Researcher: The surface in question, on the YbaK/prolyl-tRNA synthetase associated domain-containing protein from Actinoplanes, spans strands, loops and helices, mixing charged and hydrophobic side chains. The binder is a 63-residue minibinder.

Target sequence: MESHVHARLFEMLDQSRVEYRLIHHSPGSTTEEASHFRGHPPADAAKSIVLRVRASKKESRFLLAVVPGDRRVDFRRIRTLFSAVDVSFAPLPVAEQLAGSPSGTFMPFTFHPDLDLVVDAGLMDRSEIFFNVGLADRSIAMKPAAYLSLSTPEIAEIAAG

Starting binder: MRERIKELIQNLEETIEEYLDYLESKGAIPPEEITGGQQEFFDMQLEHIIEKAEELIEKVKAL

Co-folded model of the target and the binder:
């Protein structure tokens, strides 16, 4: 498997000296399974989803939307936030190309210039957040403040109840 | 109102076509290679189609 985004993340982590825990676990097929194997409630998972946001029929951009693992993205809120005419899931091959890893392993960091990062405000209320790091059996736990210092995302209320 | 309803119809049609294209490409993947994450994505896409259809219904009922 190509691991360029995995390596880039760990270079960034090494340079930043933020505290984090590397977790080795069985591959989880779903957010619930991954949360179980990592030992936390799904609410503490940082679930990364690639969206296509259309300003018009011919103009679109891509977002990495990060929400708590027990929540869904609120497409109407995303549409309003970005003044979009439509919001949809990015086609899977496009999502994987932009994220730099296979679906189910996306990390809540962007290294692709065409992928913008937006993070749900509710994740900032967790004591730790958990996420895969480009591999199905590798994850990180870190405090939201450390995550924000590294990722510098747009923060908004983008999760549905 | 007319333009927003037309936009919703077009957006819904496009989402359905993307889902149908995706089902065709999924059928080309050996079943043992389909991950739970990929299946979760298929299920979310279908639910998203339903949500767009519900929005269209809301707009029509508001006429």
């Amino acid at each position: 498997m190509e691991s360029h985004v995995h390596a880039r993340l760990f270079e960034m982590l090494d340079q930043s000296r933020v505290e984090y825990r590397l977790i080795h676990h069985s591959p989880g097929s779903t957010t619930e399974e991954a949360s179980h194997f990592r030992g936390h409630p799904p609410a503490d998972a940082a679930k990364s989803i690639v969206l296509r946001v259309r300003a018009s029929k011919k103009e679109s951009r891509f977002l990495l939307a990060v929400v708590p693992g027990d929540r869904r993205v609120d497409f109407r809120r995303i549409r309003t936030l970005f003044s979009a005419v439509d919001v949809s899931f990015a086609p899977l091959p496009v999502a994987e190309q932009l994220a730099g890893s296979p679906s189910g392993t996306f990390m809540p960091f962007t290294f692709h210039p065409d992928l913008d990062l937006v993070v749900d405000a509710g994740l900032m209320d967790r004591s730790e957040i958990f996420f895969n790091v480009g591999l199905a059996d590798r994850s990180i736990a870190m405090k939201p403040a450390a995550y924000l210092s590294l990722s510098t995302p747009e923060i908004a209320e983008i999760a549905a109840g | 109102m007319r333009e927003r309803i037309k936009e919703l119809i077009q957006n819904l049609e496009e989402t359905i076509e993307e889902y149908l294209d995706y089902l065709e490409s999924k059928g080309a993947i050996p079943p043992e290679e389909i991950t739970g994450g990929q299946q979760e994505f298929f299920d979310m896409q279908l639910e998203h189609i339903i949500e767009k259809a519900e929005e269209l219904i809301e707009k029509v009922k508001a006429l």

Modeller: All structures and outcomes here are computed, not measured. The starting binder has no reliably predicted position on the target.

Researcher: What happens with Asn11Asp/His48Glu, which adds an acid to each binder helix?

Modeller: Predicted affinity decreases. Neither version has a dependable pose, so contacts cannot explain why. The starting design remains the current lead.

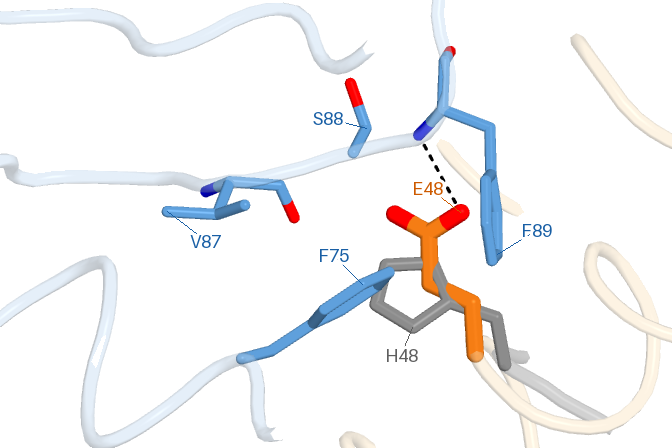
Binder His48Glu, with the old side chain gray, the new one orange, and target residues including Phe75 and Phe89 blue. In every panel, a dashed line is a polar contact in that particular model; the discussion ignores those that don't recur across predictions.

Researcher: And Asp21Glu/Glu47Asp, at two positions without known partners?

Modeller: Predicted binding is unchanged. Both substitutions alter length while keeping the charge, and the placement stays uncertain. Neither is kept.

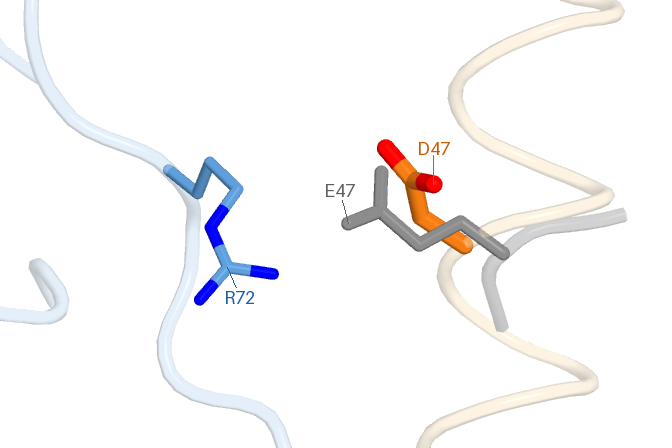
Binder Glu47Asp with target Arg72.

Researcher: What about Asn11Arg/Glu47Tyr, introducing a base and an aromatic ring?

Modeller: The pair is predicted to impair binding and is dropped. There is no trustworthy interface from which to infer a cause.

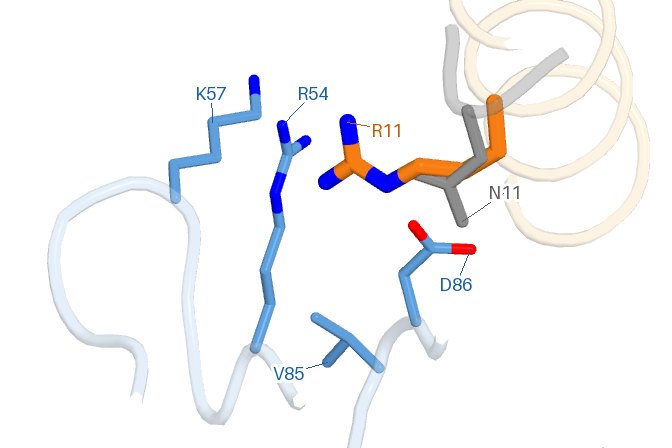
Binder Asn11Arg with target Arg54, Lys57, Val85 and Asp86.

Researcher: Gly36Leu/Glu47Asp adds one side chain and shortens another in the second helix. How does it fare?

Modeller: It is predicted to be harmless, but the binder still has no settled position, and the current lead stands.

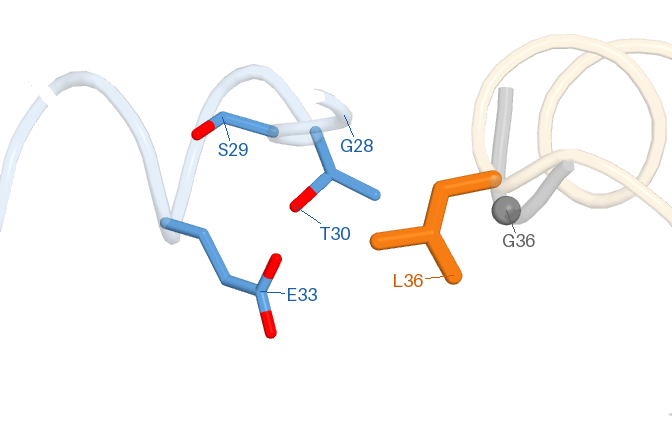
Binder Gly36Leu with target Ser29, Thr30 and Glu33.

Researcher: And Arg4Tyr/Glu55Gln, removing a charge from each helix?

Modeller: Predicted binding is reduced, for reasons the uncertain pose leaves open. The candidate is set aside.

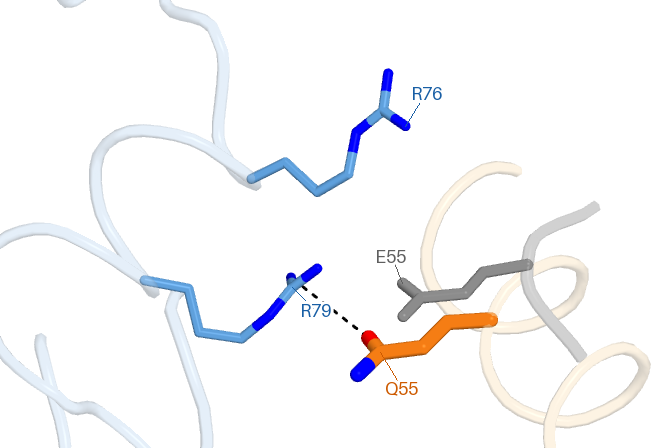
Binder Glu55Gln with target Arg76 and Arg79.

Researcher: What does Thr15Ile/Phe41Tyr do? Neither original residue has assignable contacts.

Modeller: Predicted affinity increases greatly, and a defined pose emerges. Binder Tyr41 rests against target Phe89, Leu92 and Ala95 and hydrogen-bonds to the backbone of Ala90, while binder Ile15 has no consistent target partner. Tyrosine plausibly suits this patch because its ring covers hydrophobic surface while its hydroxyl fixes an orientation. Isoleucine might stabilize the binder itself, so the credit cannot be divided. This candidate becomes the current lead.

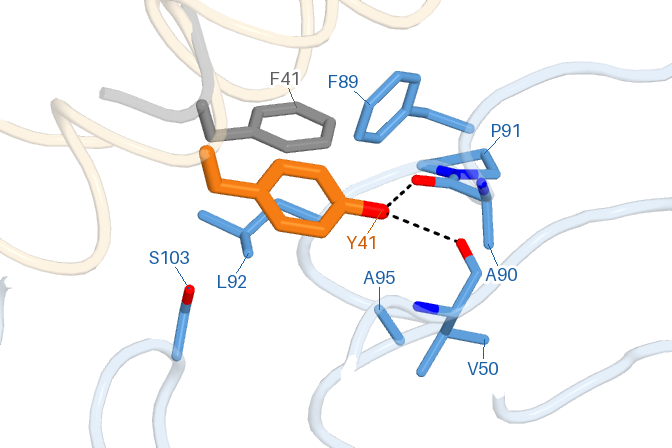
Binder Phe41Tyr with target Phe89, Ala90, Leu92 and Ala95.

Researcher: Next is Glu14Gln/Glu18Arg. What do those glutamates touch?

Modeller: Glu14 lies against target Asp86, a like charge. Glu18 contacts target Ser88 and hydrogen-bonds to the Phe89 backbone. The candidate is predicted to be harmful and is discarded. Gln14 stays against Asp86, while Arg18 forms a salt bridge to it and bonds to the target's Val87 backbone. However, binder Lys52 loses its own bridge to Asp86, and binder Gly36 and Gly37 lose backbone bonds to target Ser29. The new pairing may displace more useful ones.

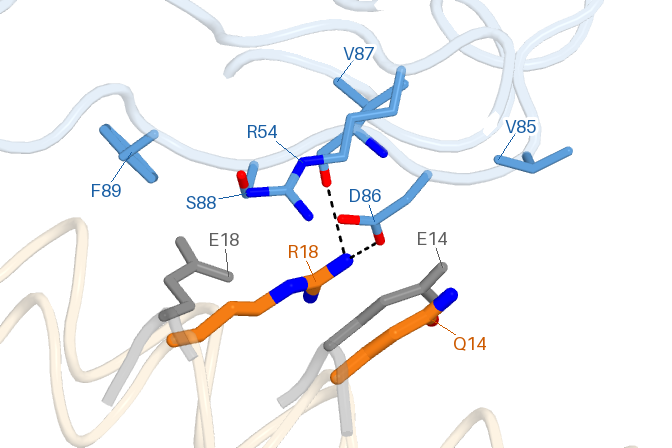
Binder Glu14Gln/Glu18Arg with target Asp86, Val87, Ser88 and Phe89.

Researcher: How about Gln10Met/Glu47Arg?

Modeller: Gln10 grazes target Lys57 and Val85, and Glu47 forms a salt bridge with target Arg72. Predicted binding is essentially unchanged, so the current lead stays. Met10 has no lasting contact, and Arg47 lies against Arg72 despite their like charges. Tolerating this reversal suggests that the bridge contributes little.

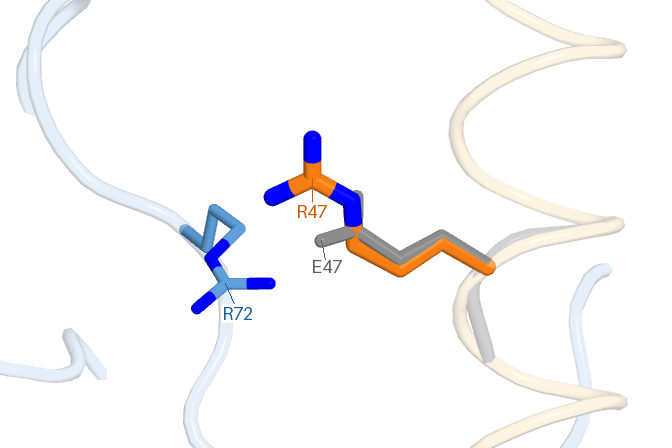
Binder Glu47Arg with target Arg72.

Researcher: And Glu17Tyr/Met44Val?

Modeller: Glu17 pairs with target Arg52 and Arg54, while Met44 nestles against target Ile49 and Phe89. Predicted affinity decreases, and both originals stay. Tyr17 finds no steady partner, and the shorter Val44 reaches only Phe89. Hydrogen bonds to target Ser29 and the Phe89 backbone also disappear. Lost charge pairing, lost hydrophobic reach, or both could be responsible.

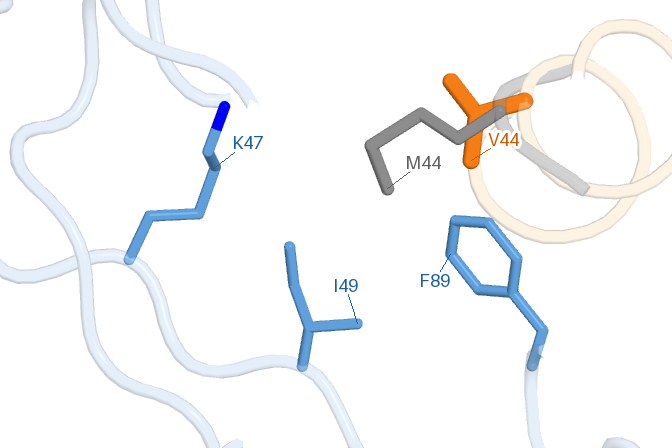
Binder Met44Val with target Lys47, Ile49 and Phe89.

Researcher: Glu14Phe/Glu47Leu replaces the acid beside target Asp86 and the one paired with target Arg72. What follows?

Modeller: It is predicted to improve binding and becomes the current lead. Phe14 lies across target Arg54, Lys57, Val85 and Asp86. Leu47 still touches Arg72 without the salt bridge, and binder Glu13 gains a bridge to Lys57. The ring probably relieves repulsion while covering valine and the hydrocarbon stems of the basic residues, although neither substitution is assessed alone.

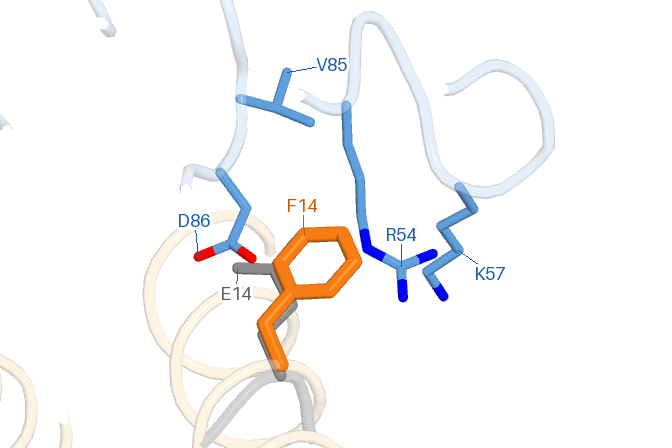
Binder Glu14Phe with target Arg54, Lys57, Val85 and Asp86.

Researcher: What about Tyr41Phe/Lys52Leu?

Modeller: In the current lead, Tyr41 hydrogen-bonds to the backbones of target Val50 and Ala90, amid Phe89, Leu92, Ala95 and Ser103. Lys52 pairs with target Asp86 and bonds to the Val87 backbone. Predicted binding is sharply reduced, and the candidate is rejected. Its pose is no longer reliable. Neither new side chain can make those polar bonds, which suggests that at least one set helps locate the binder.

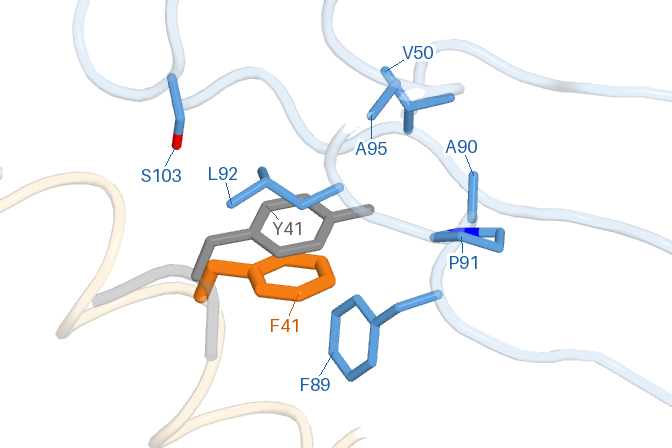
Binder Tyr41Phe with target Val50, Phe89, Ala90 and Leu92.

Researcher: And Gln38Asp/Tyr41Trp?

Modeller: Gln38 leans on target Leu92 and hydrogen-bonds to Glu96, beside the patch that binder Tyr41 occupies. Predicted affinity decreases steeply, so neither is adopted. The placement again becomes uncertain. Aspartate might repel Glu96, and tryptophan is bulkier than tyrosine and lacks its hydroxyl, but there are no dependable contacts to confirm either idea.

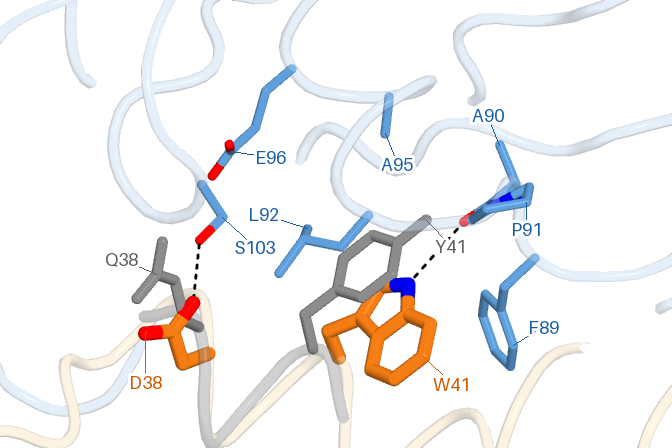
Binder Gln38Asp/Tyr41Trp with target Phe89, Ala90, Leu92 and Glu96.

Researcher: How does Gln45Met/Lys52Arg compare?

Modeller: Gln45 touches target Phe89, and Lys52 engages target Asp86 and Val87. The pair is predicted to be harmless, though it is not carried forward. Met45 keeps the Phe89 contact, and binder Arg52 keeps the salt bridge without the backbone bond. Elsewhere, binder Ser25 gains a bond to the target's Leu92 backbone, while binder Glu17 loses its bridge to target Arg52. Either base seems adequate opposite Asp86.

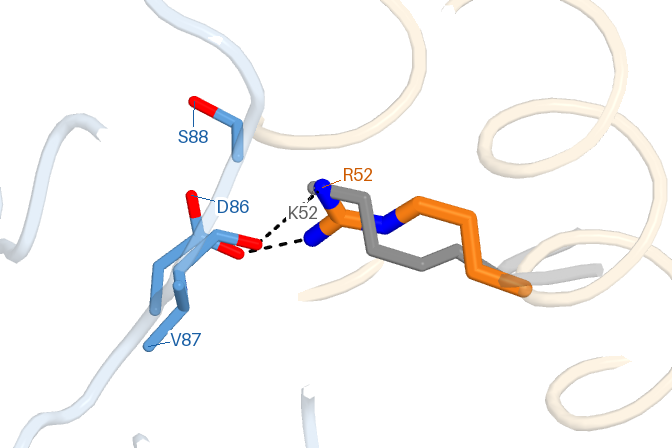
Binder Lys52Arg with target Asp86, Val87 and Ser88.

Researcher: What of Gln10Glu/Glu51Asp?

Modeller: Gln10 sits against target Lys57, and Glu51 pairs with target Arg72. Predicted binding is about the same, leaving the current lead in place. Glu10 touches Lys57 without forming a salt bridge, and the shorter Asp51 only brushes Arg72. Binder Tyr41 loses its bond to target Val50 as binder His48 gains one to target Val87, so the shifts may offset each other.

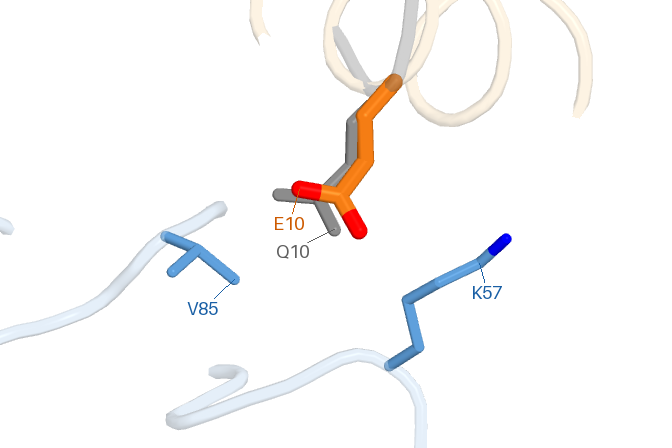
Binder Gln10Glu with target Lys57 and Val85.

Researcher: Glu13Asp/Phe14Trp alters the acid paired with target Lys57 and the ring over target Arg54, Lys57, Val85 and Asp86. What is the result?

Modeller: Predicted affinity holds steady, and neither is kept. Asp13 loses the bridge, while Trp14 covers the same residues as phenylalanine. This patch apparently accepts either ring, and the bridge looks dispensable.

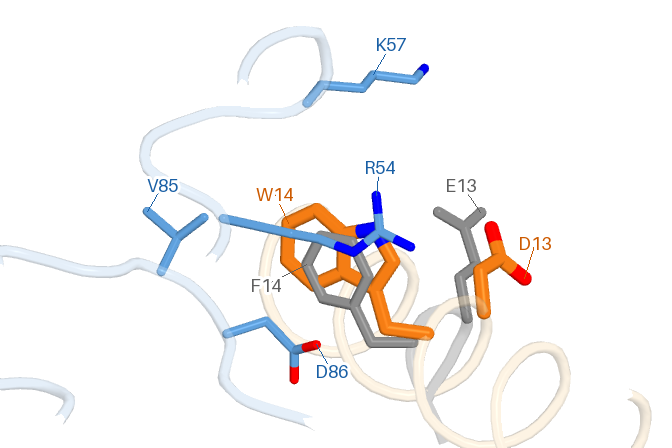
Binder Glu13Asp/Phe14Trp with target Arg54, Lys57, Val85 and Asp86.

Researcher: And Glu17Arg/Asp21Arg?

Modeller: Glu17 bridges target Arg52 and Arg54, and Asp21 rests on target Pro91. This candidate is predicted to impair binding severely and is dropped. Arg17 reaches target Asp86 but sits near Arg54, while Arg21 approaches target Arg52. Binder Glu13 loses its bridge, and Phe14 separates from target Arg54 and Lys57. Repulsion probably disturbs the first helix along this basic patch.

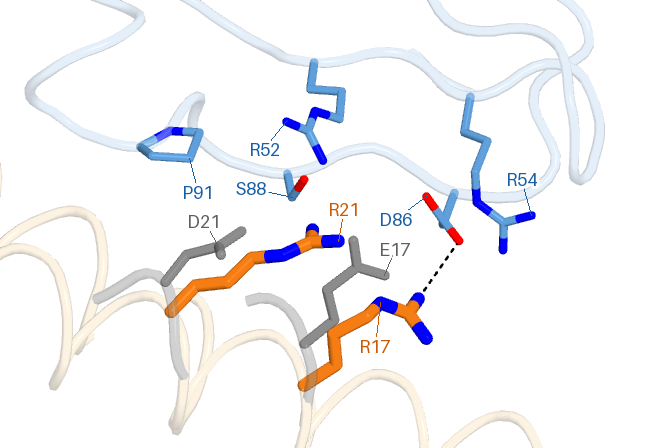
Binder Glu17Arg/Asp21Arg with target Arg52, Arg54, Asp86 and Pro91.

Researcher: What happens with Tyr41Trp/His48Tyr?

Modeller: Tyr41 bonds to the target backbone at Val50 and Ala90, and His48 contacts target Phe75 and Phe89. Predicted binding is reduced, so the current lead stands. Trp41 spreads onto target Ile49 and Phe106 but makes neither backbone bond, and binder Met44 loses Ile49. Tyr48 retains the aromatic contacts and adds hydrogen bonds to target Arg72 and the Val73 backbone. The added contacts seemingly fail to replace the fit of Tyr41, though Tyr48 could carry its own cost.

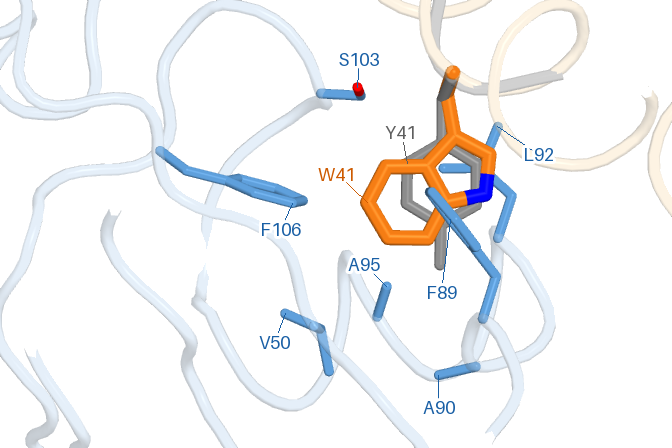
Binder Tyr41Trp with target Val50, Phe89, Leu92 and Phe106.

Researcher: And Glu13Ser/Glu55Ala?

Modeller: Glu13 pairs with target Lys57, while Glu55 only skims target Arg76 and Arg79. Predicted binding is unchanged, and the pair is not retained. Ser13 scarcely reaches Lys57, and Ala55 has no steady partner, suggesting that both acids are peripheral.

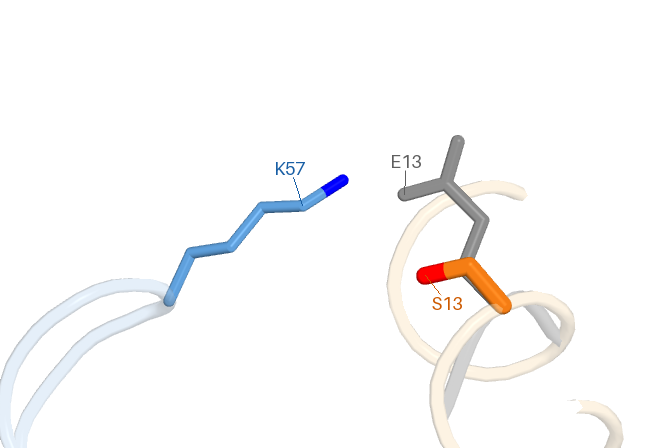
Binder Glu13Ser with target Lys57.

Researcher: Which design comes out best overall?

Modeller: The one carrying Glu14Phe/Thr15Ile/Phe41Tyr/Glu47Leu, with a confidently modelled interface and predicted binding far better than at the start.

Its sequence: MRERIKELIQNLEFIIEEYLDYLESKGAIPPEEITGGQQEYFDMQLLHIIEKAEELIEKVKAL

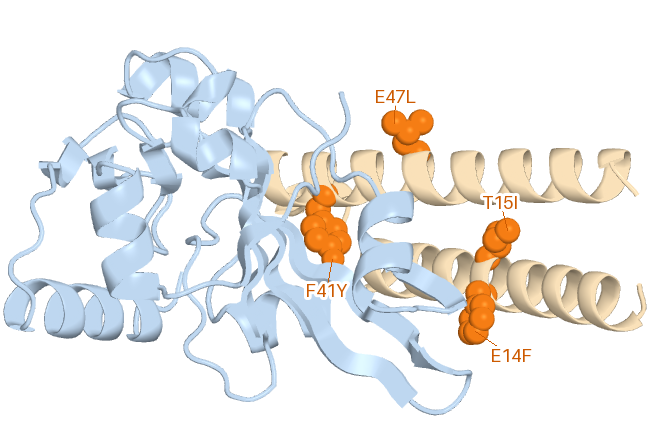
The whole final complex, with the target pale blue, the binder pale orange, and side chains that differ from the start as orange spheres.

Researcher: What does this target want from a binder?

Modeller: The substitutions come in pairs, so individual roles are inferences. The predictions favor tyrosine at binder position 41, with its ring against target Phe89, Leu92 and Ala95 and its hydroxyl bonded to the backbone. Around it, binder Gln38, Met44 and His48 extend the packing. They also favor an aromatic ring at binder position 14, an acid at 17 facing target Arg52 and Arg54, glutamate at 18 reaching the target's Phe89 backbone, and lysine or arginine at 52 opposite target Asp86.

Binder positions 10, 13, 45, 47, 51 and 55 each tolerate some change. The predictions argue against positive charge at 17 and 21, shortening Met44, and trading the polar bonds of Tyr41 and Lys52 for hydrophobic contact alone.